Variants of a minibinder against ribose-5-phosphate isomerase B

The target is a bacterial ribose-5-phosphate isomerase B: MKEEFIYIGSDHGGFSLKQVIKDCLDRKGILYKDVGSDSAEIVRYPTYAEEVALAVSEHRATRGILICSTGIGMSIVANRFKGVRASLCTDSYMGKITRAHNDSNILCLGGKITGELEAVDILENWLTTEFEGGRHTISLGLIEELDCNGK

The starting design is a 65-residue minibinder: MNKADTPEQAIGAIAELLEFGGELVAKYGKKDPERLRRLMEKVARLIAEDIENLIELLEEQARRQ

The site centres on the target's strand residues F5, Y7, Y32 and K33 and the adjoining L31. One loop beside them carries E3, and another carries H59 and R60. The binder meets this surface with two helices and its N-terminal loop. All structures and binding changes here come from computed assessments of predicted interfaces, not from measurements. Each mutant is compared with the parent sequence, meaning the best design up to that point.

The first mutant is L46I, in the binder's second helix, where leucine rests against the target's E3. The verdict on this swap is reduced predicted binding, and leucine stays. The mutant cannot be placed reliably on the target, so its contacts are unknown. Isoleucine branches closer to the backbone and may fit this helical position less well.

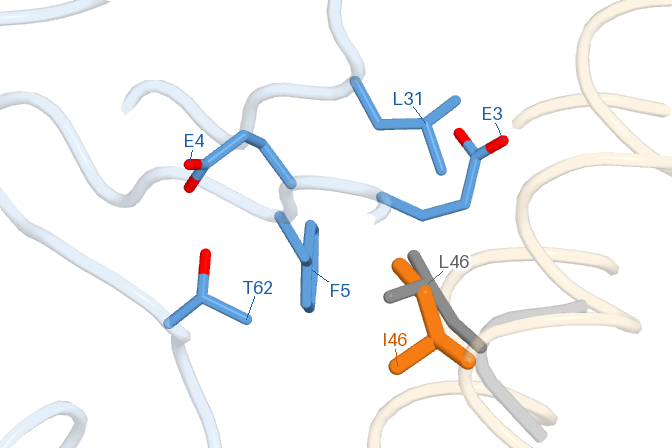
L46I beside target E3, F5 and L31, with the old side chain gray, the new one orange and target residues blue. The close-ups each come from a single predicted structure, whose polar contacts are dashed; the text goes by what most predictions agree on, which may be fewer bonds.

A4H+L17Y changes a loop alanine touching target H59 and a first-helix leucine touching target F5. Engineered into the parent sequence, the pair is predicted to loosen binding greatly and is dropped. No dependable bound structure emerges. Both replacements are bulkier, so crowding is plausible, but neither can be blamed alone.

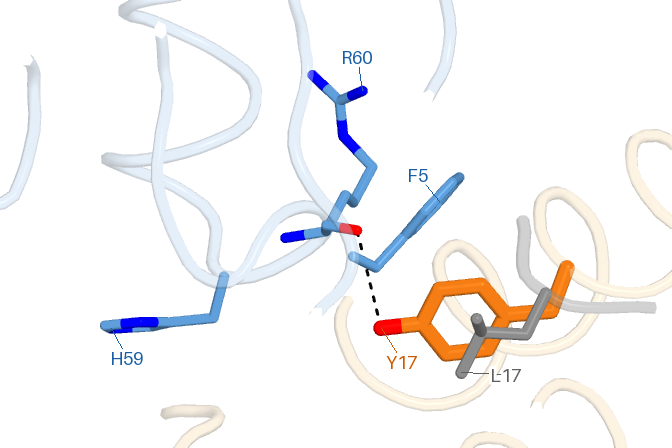
L17Y with target F5, H59 and R60.

In A13L+V43L, the original alanine grazes target H59 and R60, and the valine lies against target L31. Following these swaps, the complex shows impaired computed binding, and the parent sequence stands. The binder's placement is again uncertain, leaving added bulk as only a possible explanation.

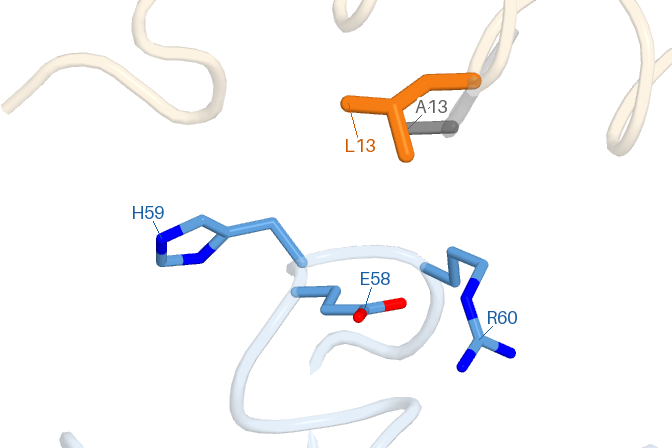
A13L with target E58, H59 and R60.

M1S+D5E alters the binder's loop, where M1 has no lasting contact and D5 only brushes target H59 and K82. The verdict is improved predicted binding, and both swaps are carried forward. S1 remains free of steady contacts and E5 brushes the same two residues, so the contacts do not explain the gain or show which swap matters.

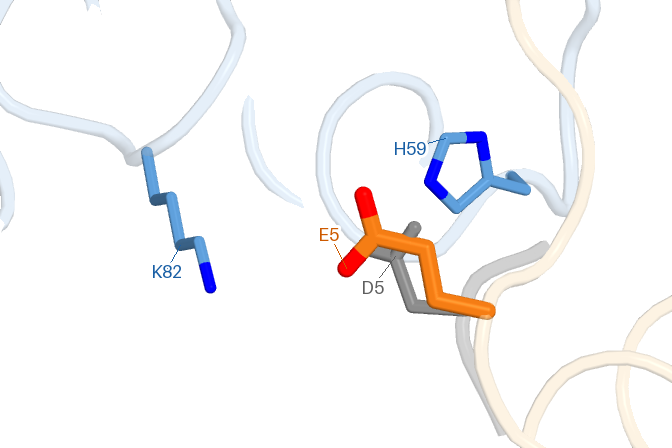
D5E with target H59 and K82.

A4G+E16R replaces the alanine against target H59 and a first-helix glutamate. That glutamate touches target F5, Y7 and R60, with a hydrogen bond to Y7 and a salt bridge to target K33. Built into the parent sequence, the pair sharply loosens modelled binding and is discarded. G4 has no steady contact, while R16 keeps only R60, bringing like charges together. The binder's loop also rearranges: N2 and E5 settle against target H59, and K3 trades its backbone hydrogen bond there for a salt bridge to target E144. Repulsion and a more flexible loop could both contribute.

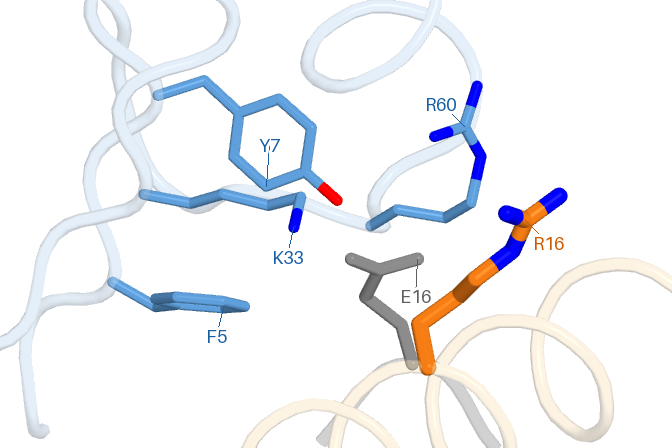
E16R with target F5, Y7, K33 and R60.

E5S+L24I changes two binder residues with only glancing contacts, E5 with target H59 and K82, and L24 with target L31. Following these swaps, predicted binding is severely impaired, and neither is kept. With no trustworthy arrangement of the complex, the cause is unresolved. Losing the negative charge or placing a beta-branched residue in the helix might matter.

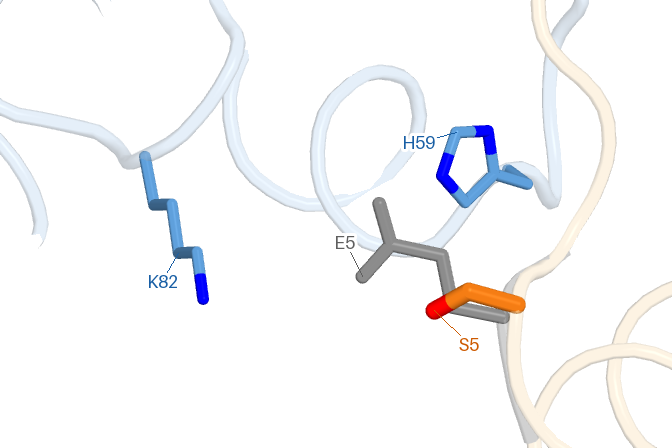
E5S with target H59 and K82.

E34K+L39K puts two lysines in the second helix, where E34 has no lasting target contact and L39 leans on target L31. The computed verdict is improved binding, and both join the parent sequence. K39 still lies against L31, presumably through its hydrocarbon stem, and K34 makes no steady contact. Elsewhere, binder E16 and E23 gain salt bridges to target R60 and K33 respectively, while binder V43 leaves L31. A small shift in seating may account for the gain, which belongs to the pair.

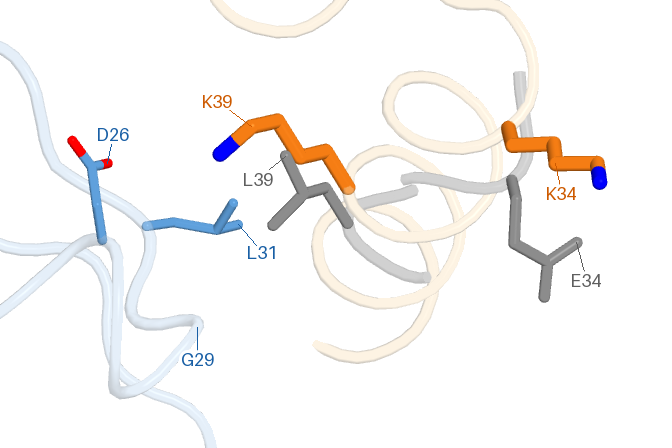
L39K and E34K with target D26, G29 and L31.

E5R+F20K replaces the glutamate brushing target H59 and a first-helix phenylalanine lying across target F5, L31, Y32 and K33. Introduced together, the swaps are expected to loosen binding greatly and are set aside. R5 forms a salt bridge with target E144, and K20 touches F5 and hydrogen-bonds to the Y32 backbone. However, position 20 loses L31 and K33, and the recently gained salt bridges from binder E16 and E23 disappear. Lost aromatic packing is a likely cost, though the charge reversal at position 5 may add to it.

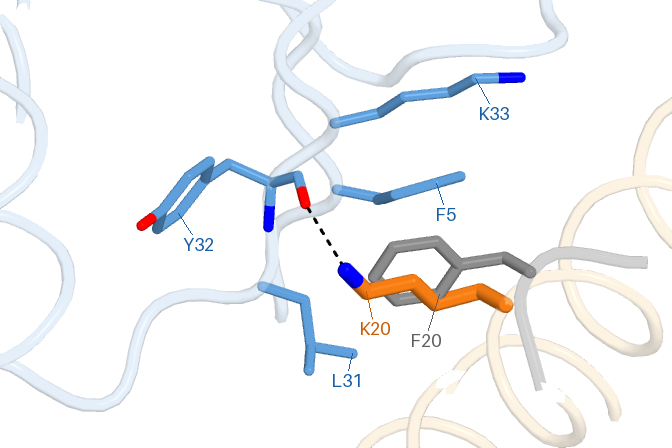
F20K with target F5, L31, Y32 and K33.

N2H replaces a loop asparagine that, in the current parent sequence, hydrogen-bonds to target H59 and the backbone of target A61 and T62. Following the swap, the complex shows essentially unchanged predicted binding, and N2 stays. Histidine keeps the backbone hydrogen bond to H59 and both touches and hydrogen-bonds to target K2. The new contacts may roughly offset the lost ones.

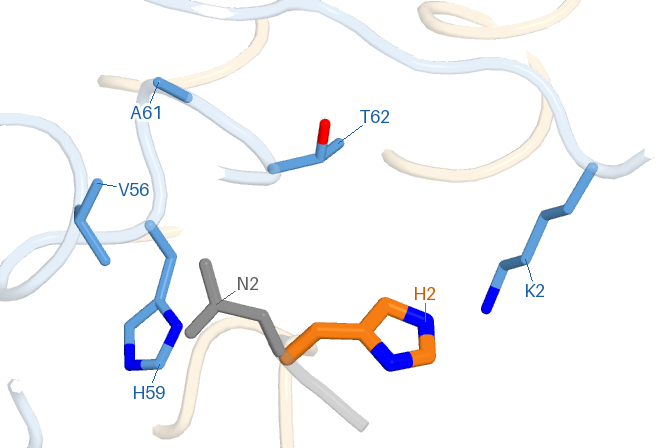
N2H with target K2, H59, A61 and T62.

E5H alone changes the glutamate that skims target H59. The verdict is reduced binding in the model, so glutamate is retained. Histidine sits more fully against H59, showing that closer contact need not help. Together with the serine and arginine mutants, this suggests a preference for negative charge here, although the contacts do not establish why.

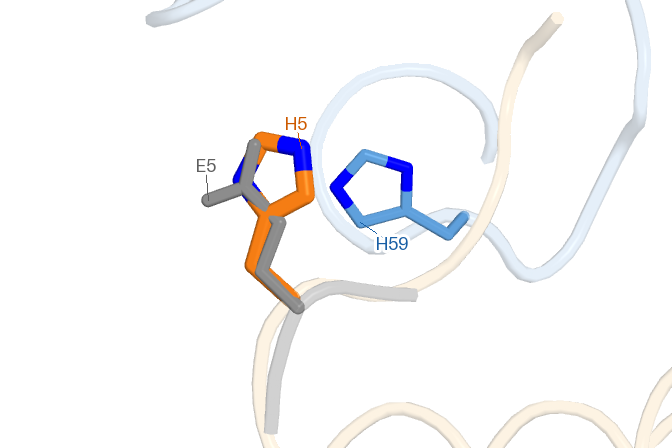
E5H with target H59.

A62E lies near the end of the binder's second helix, where alanine has no regular target partner. Engineered into the parent sequence, it roughly preserves predicted binding and is not adopted. Glutamate also finds no partner, as suits a position away from the site. Binder F20 loses its contact with target K33 at no evident cost.

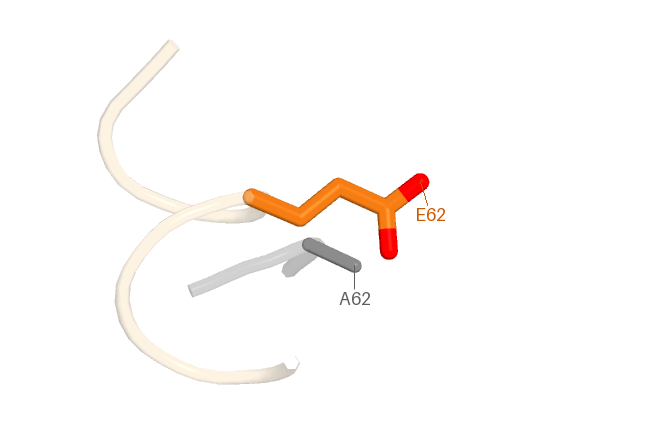
A62E, with no target residue near enough to be drawn.

A4K+L46F enlarges the alanine against target H59 and the leucine against target E3. Following these swaps, the modelled complex shows greatly impaired binding, and the parent sequence is unchanged. K4 touches H59 and hydrogen-bonds to its backbone, while F46 spreads over target E3, E4, F5, L31 and T62. Binder E5 gains a salt bridge to target K82, and binder A13 reaches target R60. Against this, binder N2 and K3 lose their backbone hydrogen bonds to H59, and E16 loses its salt bridge to target K33. The larger side chains may gain their contacts by pushing the binder out of a better position.

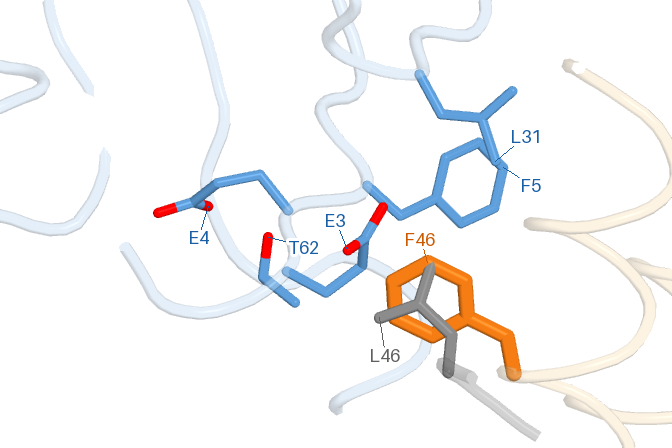
L46F with target E3, E4, F5, L31 and T62.

E16T replaces a glutamate that now touches target Y7 and R60, hydrogen-bonds to Y7 and forms salt bridges with target K33 and R60. The verdict on this swap is improved predicted binding, and it is carried forward. Threonine simply rests against R60. Binder Q9 comes to touch target H59, while N2 gives up its backbone hydrogen bond there. The contacts do not readily explain the gain. Perhaps a small, neutral residue avoids the cost of stripping water from a charge, which would also fit the poor showing of the arginine-containing mutant.

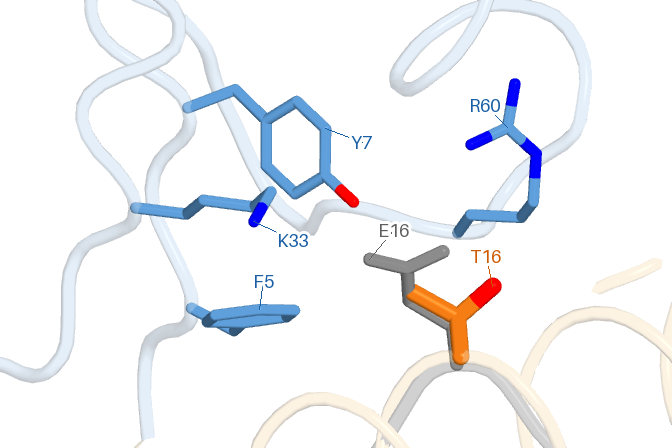
E16T with target F5, Y7, K33 and R60.

A13S+K39M changes the alanine grazing target H59 and R60 and the lysine lying on target L31. Added to the parent sequence, the pair leaves computed binding about the same and is not kept. Both new residues retain the old contacts. Binder N2 regains its backbone hydrogen bond to H59, and binder R35 forms a salt bridge with target D26. Position 39 may therefore need a chain that reaches L31 more than it needs a charge.

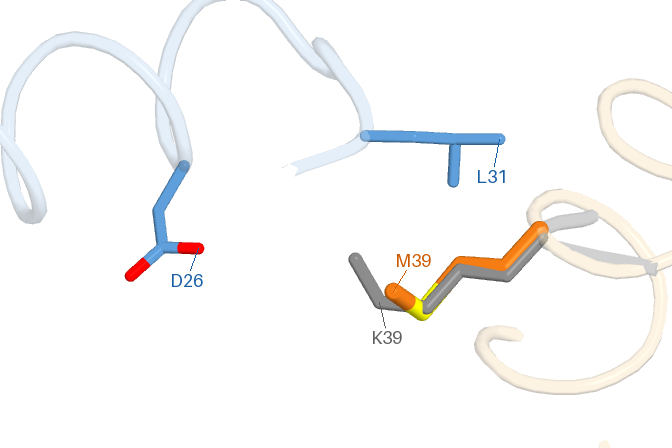
K39M with target D26 and L31.

F20L replaces the ring spanning target F5, L31, Y32 and K33. Following this swap, the complex shows impaired predicted binding, so phenylalanine stays. Leucine reaches only F5 and L31. Binder T16 picks up F5, but N2 loses its hold on target H59 and its hydrogen bond to the backbone of target V56. As with lysine at this position, the likely shortcoming is the absence of a broad, flat ring.

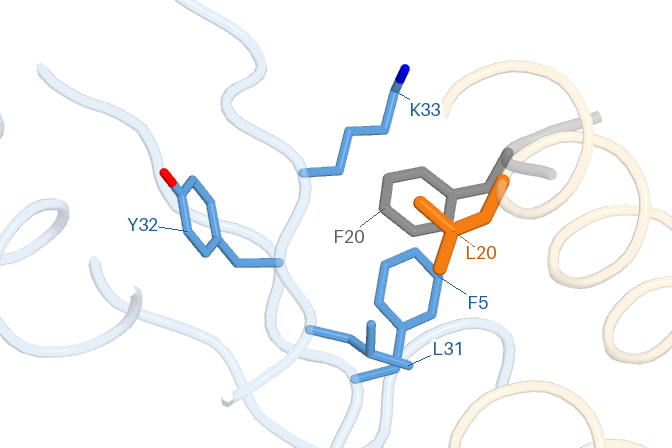
F20L with target F5, L31, Y32 and K33.

L17F+E23F changes the leucine against target F5 and the glutamate paired with target K33. Engineered into the parent sequence, these swaps greatly loosen predicted binding and are rejected. F17 still touches only F5, while F23 has no steady contact, so the salt bridge is gone. Binder N2 again loses contacts with target V56 and H59. The missing charge pair may be responsible, as may extra bulk at position 17, which the earlier tyrosine mutant shares.

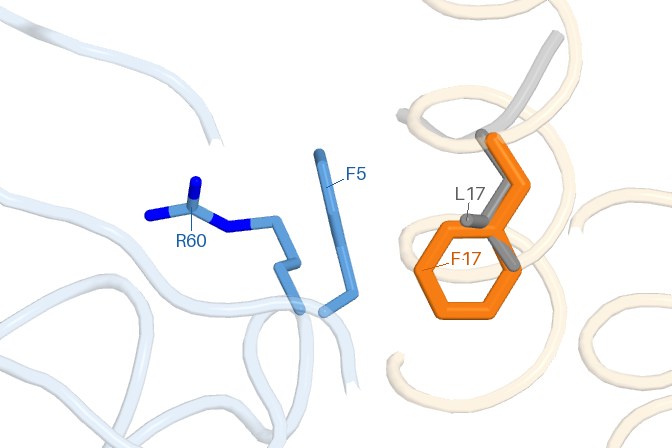
L17F with target F5 and R60.

The best design overall carries M1S+D5E+E16T+E34K+L39K. It has a confidently modelled interface and is predicted to bind far better than the start: SNKAETPEQAIGAIATLLEFGGELVAKYGKKDPKRLRRKMEKVARLIAEDIENLIELLEEQARRQ

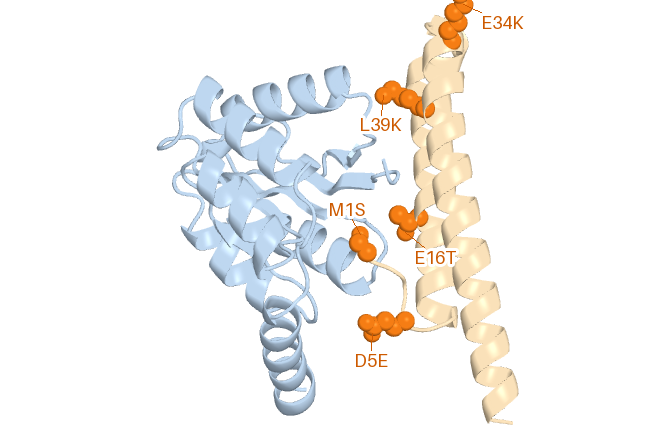
The whole final complex, with the target pale blue, the binder pale orange and side chains that differ from the start as orange spheres.

The predictions favor a binder that covers target F5 and L31 with phenylalanine at position 20, supported by leucine at 17 and a long chain such as lysine or methionine at 39. Facing target R60, they prefer small, neutral threonine at 16. Around this centre, the best design pairs binder E23 with target K33, and binder K42 and R45 with target E3, while L46 rests on target E3 and E4. Its loop holds target H59 through asparagine at 2 (histidine is tolerated), the backbone of K3, alanine at 4 and glutamate at 5, with Q9 alongside.

Single swaps argue against leucine at 20, isoleucine at 46 and histidine at 5. Paired swaps argue, less specifically, against arginine facing target R60, removing the acid at 23, replacing alanine at 4 and adding much bulk at 13, 17 or 46. In these predictions, a new contact is worth little if it unsettles the rest of the interface.